Q: The target is the protease inhibitor Inh from Sulfitobacter litoralis: MKARVLKISLALALFAPVAAAAQSTTTTGDLSGTYHSVGMSCLKEKAGEAGGPVLIEPAGLKLAGLDCKFGGISSLARMSAVLIDASCMISGVPRTTRLFINQSPEGVTIVSRELGTFVLEKCG

The starting nanobody, numbered sequentially along its chain, is: QVQLQESGGGLVQAGGSLRLSCAASGNISSIYSMGWYRQAPGKERELVAGIYGRIIISYADSVKGRFTISRDNAKNTVYLQMNSLKPEDTAVYYCAVTLNLGSTKPREKLYWGQGTQVTVSS

Backbone model:
Amino acid sequence: MKARVLKISLALALFAPVAAAAQSTTTTGDLSGTYHSVGMSCLKEKAGEAGGPVLIEPAGLKLAGLDCKFGGISSLARMSAVLIDASCMISGVPRTTRLFINQSPEGVTIVSRELGTFVLEKCG
Amino acid sequence: QVQLQESGGGLVQAGGSLRLSCAASGNISSIYSMGWYRQAPGKERELVAGIYGRIIISYADSVKGRFTISRDNAKNTVYLQMNSLKPEDTAVYYCAVTLNLGSTKPREKLYWGQGTQVTVSS
Repeated sequence: MKARVLKISLALALFAPVAAAAQSTTTTGDLSGTYHSVGMSCLKEKAGEAGGPVLIEPAGLKLAGLDCKFGGISSLARMSAVLIDASCMISGVPRTTRLFINQSPEGVTIVSRELGTFVLEKCG
Repeated sequence: QVQLQESGGGLVQAGGSLRLSCAASGNISSIYSMGWYRQAPGKERELVAGIYGRIIISYADSVKGRFTISRDNAKNTVYLQMNSLKPEDTAVYYCAVTLNLGSTKPREKLYWGQGTQVTVSS
């Protein structure tokens, strides 16, 4: 009486881990664009003029009465935000400041001890 | 829930001066900008001067060097000192403020005063 050996073939299911997409690091390039508060124009050519938008570029930020060049930039993981050491002209007076800029789907929030807090919506 | 009251308008000869005041009241804890707009008959309302955040001040090119905006935070009052007035400065002047509303939509709200007439005769 031959005993039948049952071979159980265990199929090795390769579970590739679902690679969670690493939260991307926000750059000043990702922040680039025109932004406004209510009552401001969204016309890019008016940036730096009274009633014009806030213009953010990879190397700087501009609105009427403020022109900043970005120096040291630190991206903040998991915050969609950057810290920037900026050299600014503020109402005609040179000043350095540190900027915190947080991105949301609607726009940006800019915080500076010297300048205050700006809650801005993306133009367009 | 924010009320703005302008005062200080009137009739003045060219070269004269006026000082406008705007007192904000009501639920004002979240005001983050204050400014002055003007509208002449048949023209669009234009920004004259604004204070953004704590210290950012801007002026329309047509008023630079003649007008000075200032703020008294204790009184929630913004001022416009208008010197060397010209007939083309004749307009209704409106105070405006913006509030941060946080993360709810809309995130900002703009409030207007009733306006004060400035007439500059030649």

A: All structures and binding outcomes here are computed predictions, and none has been measured.

Q: What do Y52N and Y59F do together in the binder's CDR2?

A: They give a far poorer predicted binder. In the starting design, Y52 rests against target M40 and Y59 grazes target A50. The variant has no reliable modelled placement, so its contacts cannot show which substitution is responsible. The starting design remains the template.

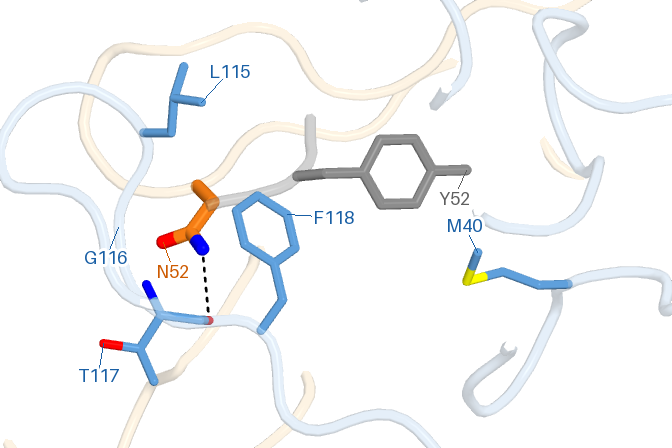
Y52N near target M40, L115 and F118, with the old side chain gray, the new one orange and target residues blue. These views use one predicted model apiece and draw its polar contacts as dashes; the text goes by what most predictions agree on, which may be fewer bonds.

Q: What about I55M in the same loop?

A: Predicted binding is about the same. I55 lies against target I90 and L115. Methionine keeps both contacts, reaches target R95 and makes a backbone hydrogen bond to target S91. Either hydrophobic side chain seems to suit this patch, and the added contacts bring no clear benefit. The template keeps I55.

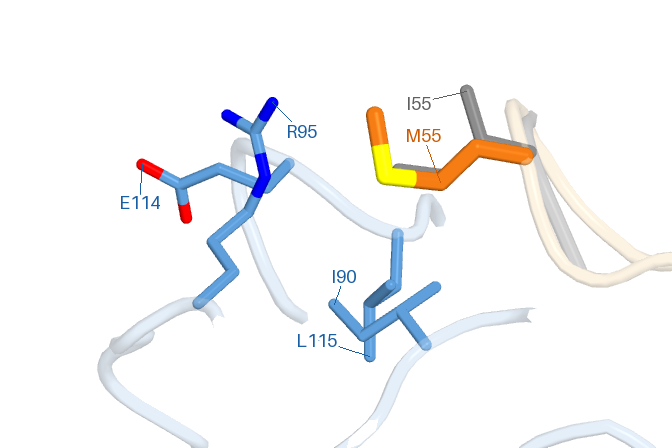
I55M beside target I90, R95 and L115.

Q: How does Y59G fare?

A: By the model, it is much less likely to bind, and it is set aside. Y59 only brushes target A50, which does not explain so large a loss, and the variant cannot be placed with confidence. Glycine may loosen the binder strand that supports CDR2.

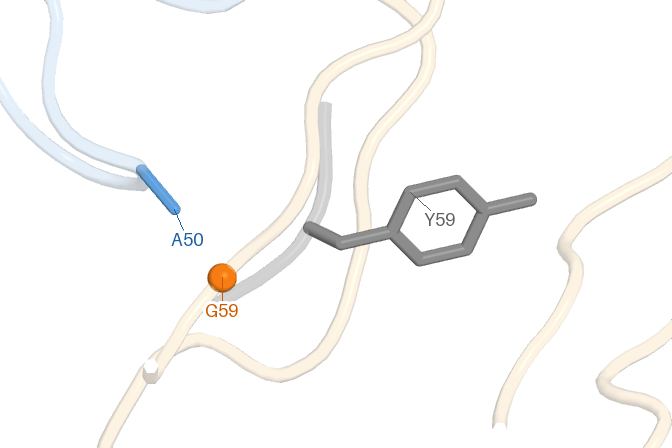
Y59G overlaid on the template's pose, near target A50.

Q: And R54M?

A: This is a poorer predicted binder, so R54 stays. The arginine hydrogen-bonds to the backbone of target R113 and lies along target L115 and G116, while its own backbone pairs with that of L115. The variant's pose is uncertain, but methionine lacks arginine's hydrogen-bond donors, which may matter beside exposed target backbone.

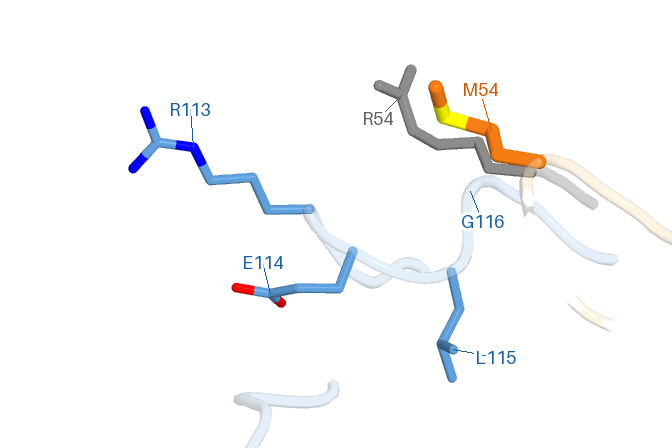
R54M with target R113, E114, L115 and G116.

Q: What happens next door with G53N?

A: The model makes it less likely to bind. G53 lightly touches target L115 and F118. Asparagine adds hydrogen bonds to the backbone of target L115 and T117, and binder P106 gains contact with target V119, L120 and E121. However, R54 loses its backbone pairing with L115, which may outweigh those gains. The template is unchanged.

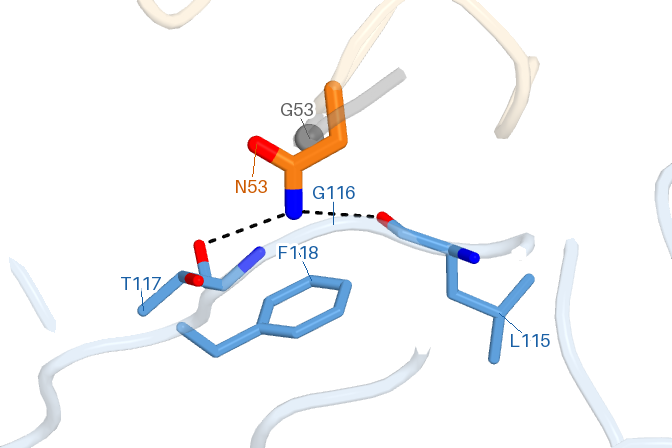
G53N alongside target L115, T117 and F118.

Q: What does G53Y do at that position?

A: It also yields a poorer predicted binder than the template and is dropped. Tyrosine settles against target F118, but the backbone bond between binder R54 and target L115 disappears again. Two quite different side chains cost the same bond, suggesting that glycine lets the loop take the shape this pairing needs.

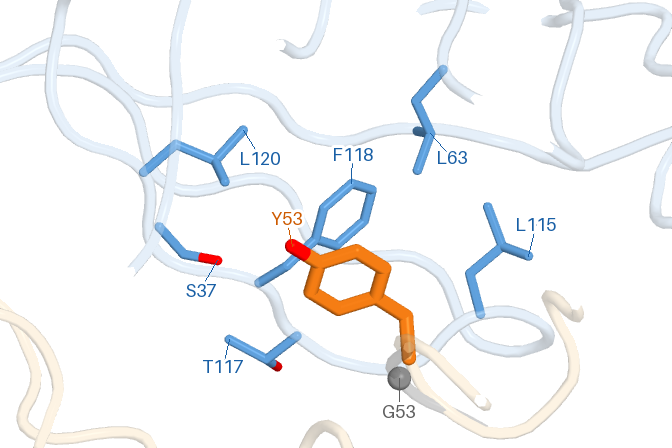
G53Y among target L63, L115, F118 and L120.

Q: In CDR3, what comes of E108G?

A: It is a better predicted binder and becomes the template. E108 contacts target S37 and V38, hydrogen-bonding to S37 and the V38 backbone, whereas glycine only skims V38. In exchange, binder P106 meets V38, and the backbone of binder R107 bonds to the V38 backbone and to target E121. Removing the side chain plausibly lets its neighbours fit more closely.

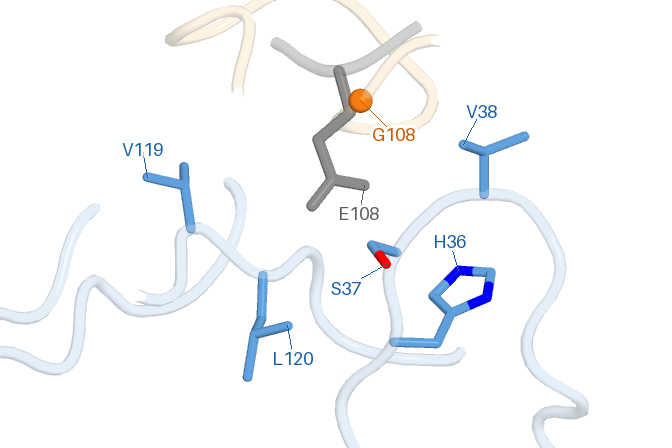
E108G near target H36, S37 and V38.

Q: How about I57L with L110Y?

A: The pair is far less likely to bind, by the model, and neither is kept. In the template, the backbone of I57 in CDR2 hydrogen-bonds to target S91, and L110 in CDR3 leans on target V38. With no dependable pose for the variant and both loops changed at once, the cause stays unresolved.

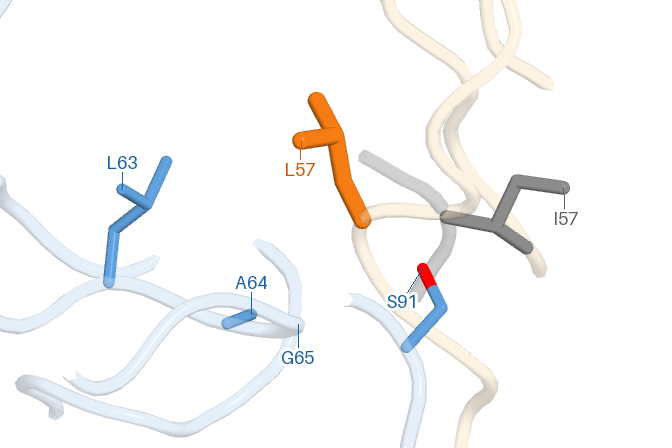
I57L overlaid on the template's pose, with target A64, G65 and S91.

Q: What is the effect of S58A in CDR2?

A: The result is a better predicted binder, and the template takes on A58. Both serine and alanine sit against target A64, and dropping the hydroxyl may suit that small nonpolar neighbour. Over in CDR3, N100 gains a hydrogen bond to the backbone of target V119, so part of the benefit could be indirect.

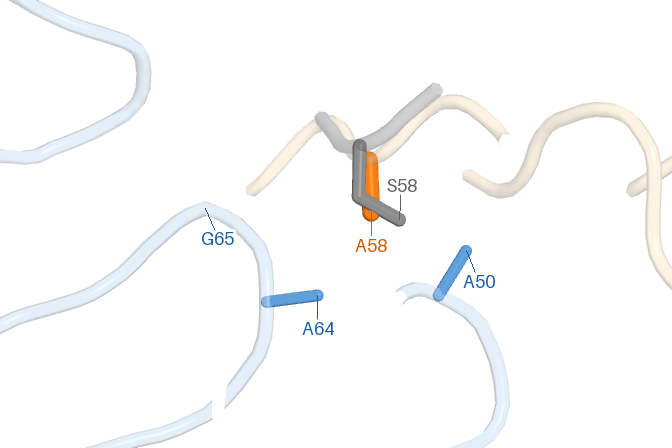
S58A beside target A50, A64 and G65.

Q: And T98I together with N100K, both in CDR3?

A: That variant is less likely to bind in the model, so the template stands. T98 grazes target S37 and V38, and isoleucine makes firmer contact with V38. But N100 touches target V119 and bonds to the backbone of target T117 and V119, while lysine finds no lasting partner. Binder R107 also loses its backbone bonds to target S37 and E121, and binder Y32 parts from S37. Losing asparagine's bonds is a plausible cause, though neither substitution is tested alone.

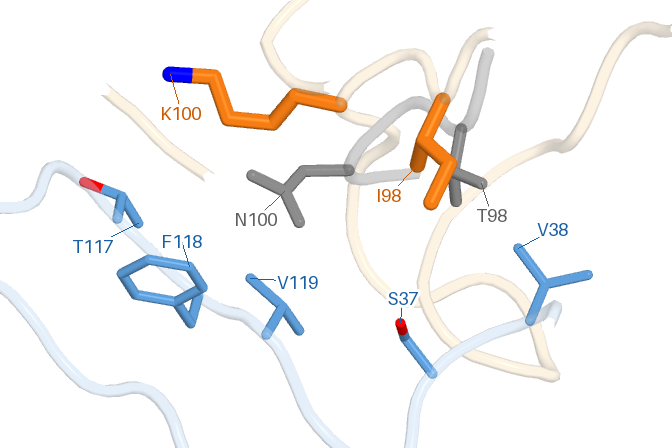
T98I and N100K with target S37, V38, T117 and V119.

Q: What if G53N is combined with R54G?

A: This makes a much poorer predicted binder and is not carried forward. N53 bonds to the backbone of target L115, but G54 keeps none of arginine's hold on target R113, L115 and G116. Binder I56 also leaves L115, and N100 loses its bond to target T117. New interactions, including a salt bridge from binder R107 to target E121, apparently cannot compensate.

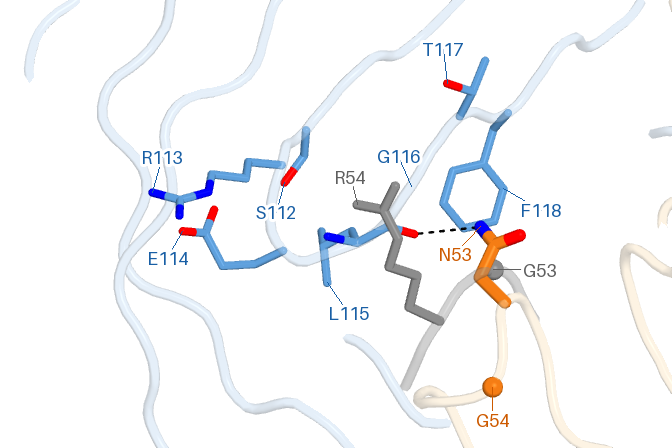
G53N and R54G along target residues S112 to F118.

Q: What does R54G do alone?

A: It too is far less likely to bind than the template, by the model. G54 again has no stable contact, and in CDR3, N100 loses its bond to target V119 and R107 its bond to target S37. Removing arginine is therefore enough for a large loss without G53N. Since methionine also falls short, R54 probably supplies more than bulk, and it stays.

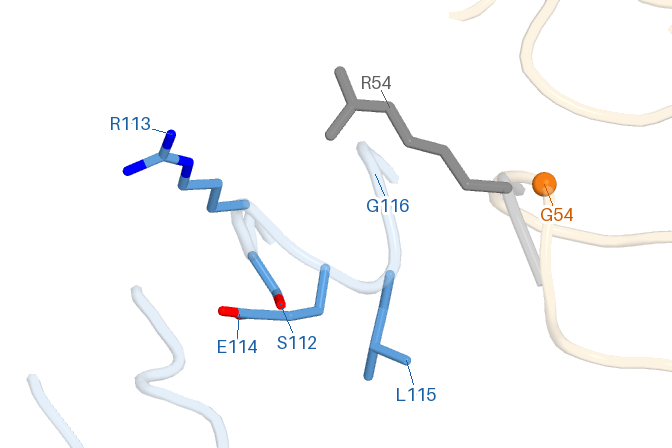
R54G next to target R113, L115 and G116.

Q: Back in CDR3, how does G108V turn out?

A: It is a far poorer predicted binder, so G108 remains. Glycine in this template brushes target S37 and V38, and valine adds only a light touch on target V119. Binder P106 gains contact with V119, but N100 loses its bonds to the backbone of target T117 and V119, and Y32 separates from S37. With glycine favored over both glutamate and valine, the loop seems to need room or flexibility here.

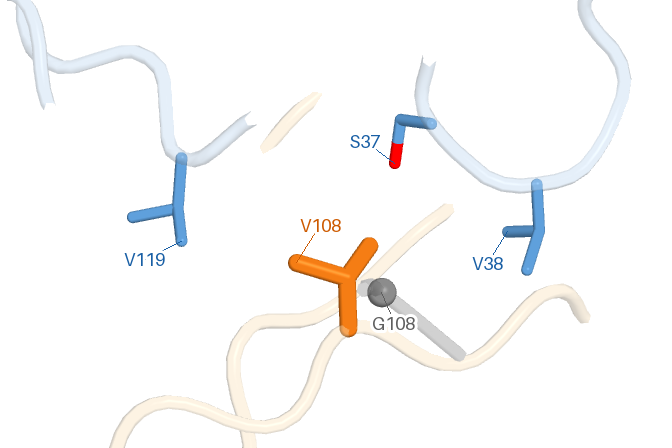
G108V near target S37, V38 and V119.

Q: What about G102A with K109R in that loop?

A: Together they make the design more likely to bind, by the model, and both enter the template. G102 has no consistent contact, while alanine just reaches target V119. Lysine and arginine at 109 both skim target V38. Elsewhere, binder Y52 meets target A64, binder K105 meets target E121, and binder R107 hydrogen-bonds to target S104, while P106 and L110 give up contacts with target S37 and V38, respectively. The gain may come from the loops resettling, and neither substitution can be credited alone.

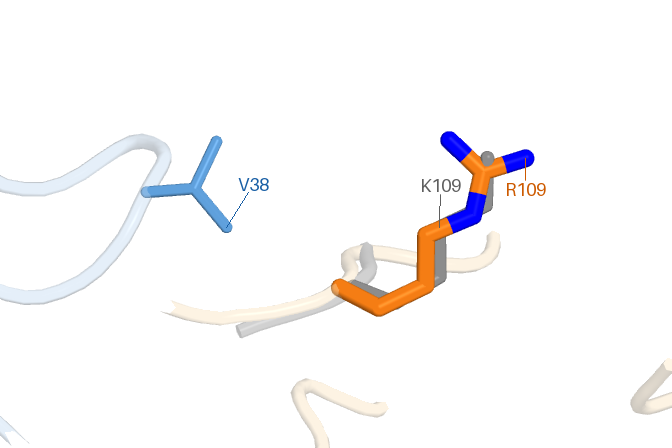
K109R beside target V38.

Q: And Y52L in CDR2?

A: It gives a poorer predicted binder, and Y52 is retained. Tyrosine rests on target A64, whereas leucine only grazes target L63, L115 and F118. Binder I56, R107 and L110 gain contacts with target F118, V119 and V38, respectively, yet the aromatic ring seems to fill this space better. The earlier variant containing Y52N fits that reading, although it also changes Y59.

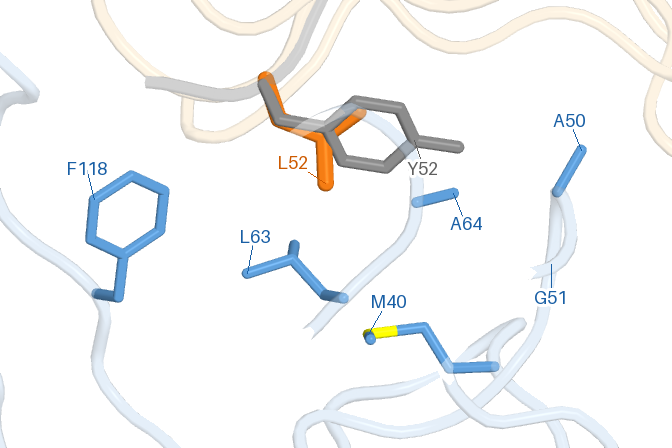
Y52L among target M40, L63, A64 and F118.

Q: Which design is best overall?

A: The one carrying S58A, G102A, E108G and K109R is a far better predicted binder than the start, with a confidently modelled interface. Its sequence is: QVQLQESGGGLVQAGGSLRLSCAASGNISSIYSMGWYRQAPGKERELVAGIYGRIIIAYADSVKGRFTISRDNAKNTVYLQMNSLKPEDTAVYYCAVTLNLASTKPRGRLYWGQGTQVTVSS

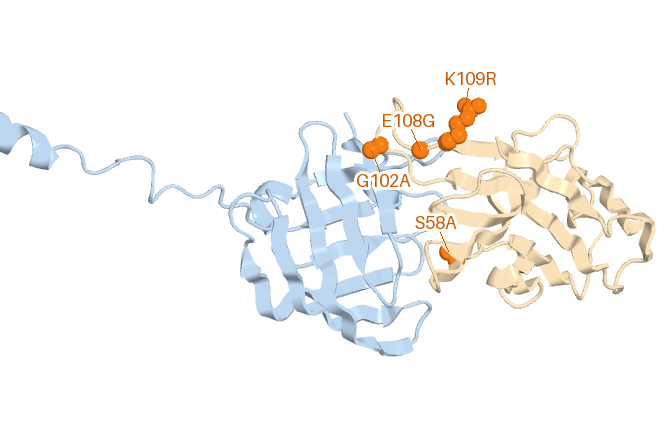
The final complex, with the target pale blue, the binder pale orange and the side chains that differ from the start as orange spheres.

Q: What does this target want from a binder?

A: The predictions favor hydrogen bonds to the target's exposed backbone, flanked by nonpolar contacts. In CDR2, that means arginine at 54 against target R113 to G116, glycine at 53, and isoleucine or methionine at 55 on target I90 and L115. Tyrosine at 52 and a small alanine at 58 cover target A64. Binder I56 lies on target L66 and L115, the I57 backbone bonds to target S91, and Y32 in CDR1 covers target M40, F118 and L120.

In CDR3, they favor asparagine at 100 for the backbone of target T117 and V119, and glycine at 108. Binder R107 bonds to target S37 and V38 through its backbone, and the positive charges of K105 and R107 pair with target E121 and E106, respectively, though neither position is varied.

The predictions argue against replacing R54, adding side chains at 53 or 108, trading Y52 for leucine, or reducing Y59 to glycine. Added contacts tend not to help when they come at the cost of the existing backbone hydrogen bonds.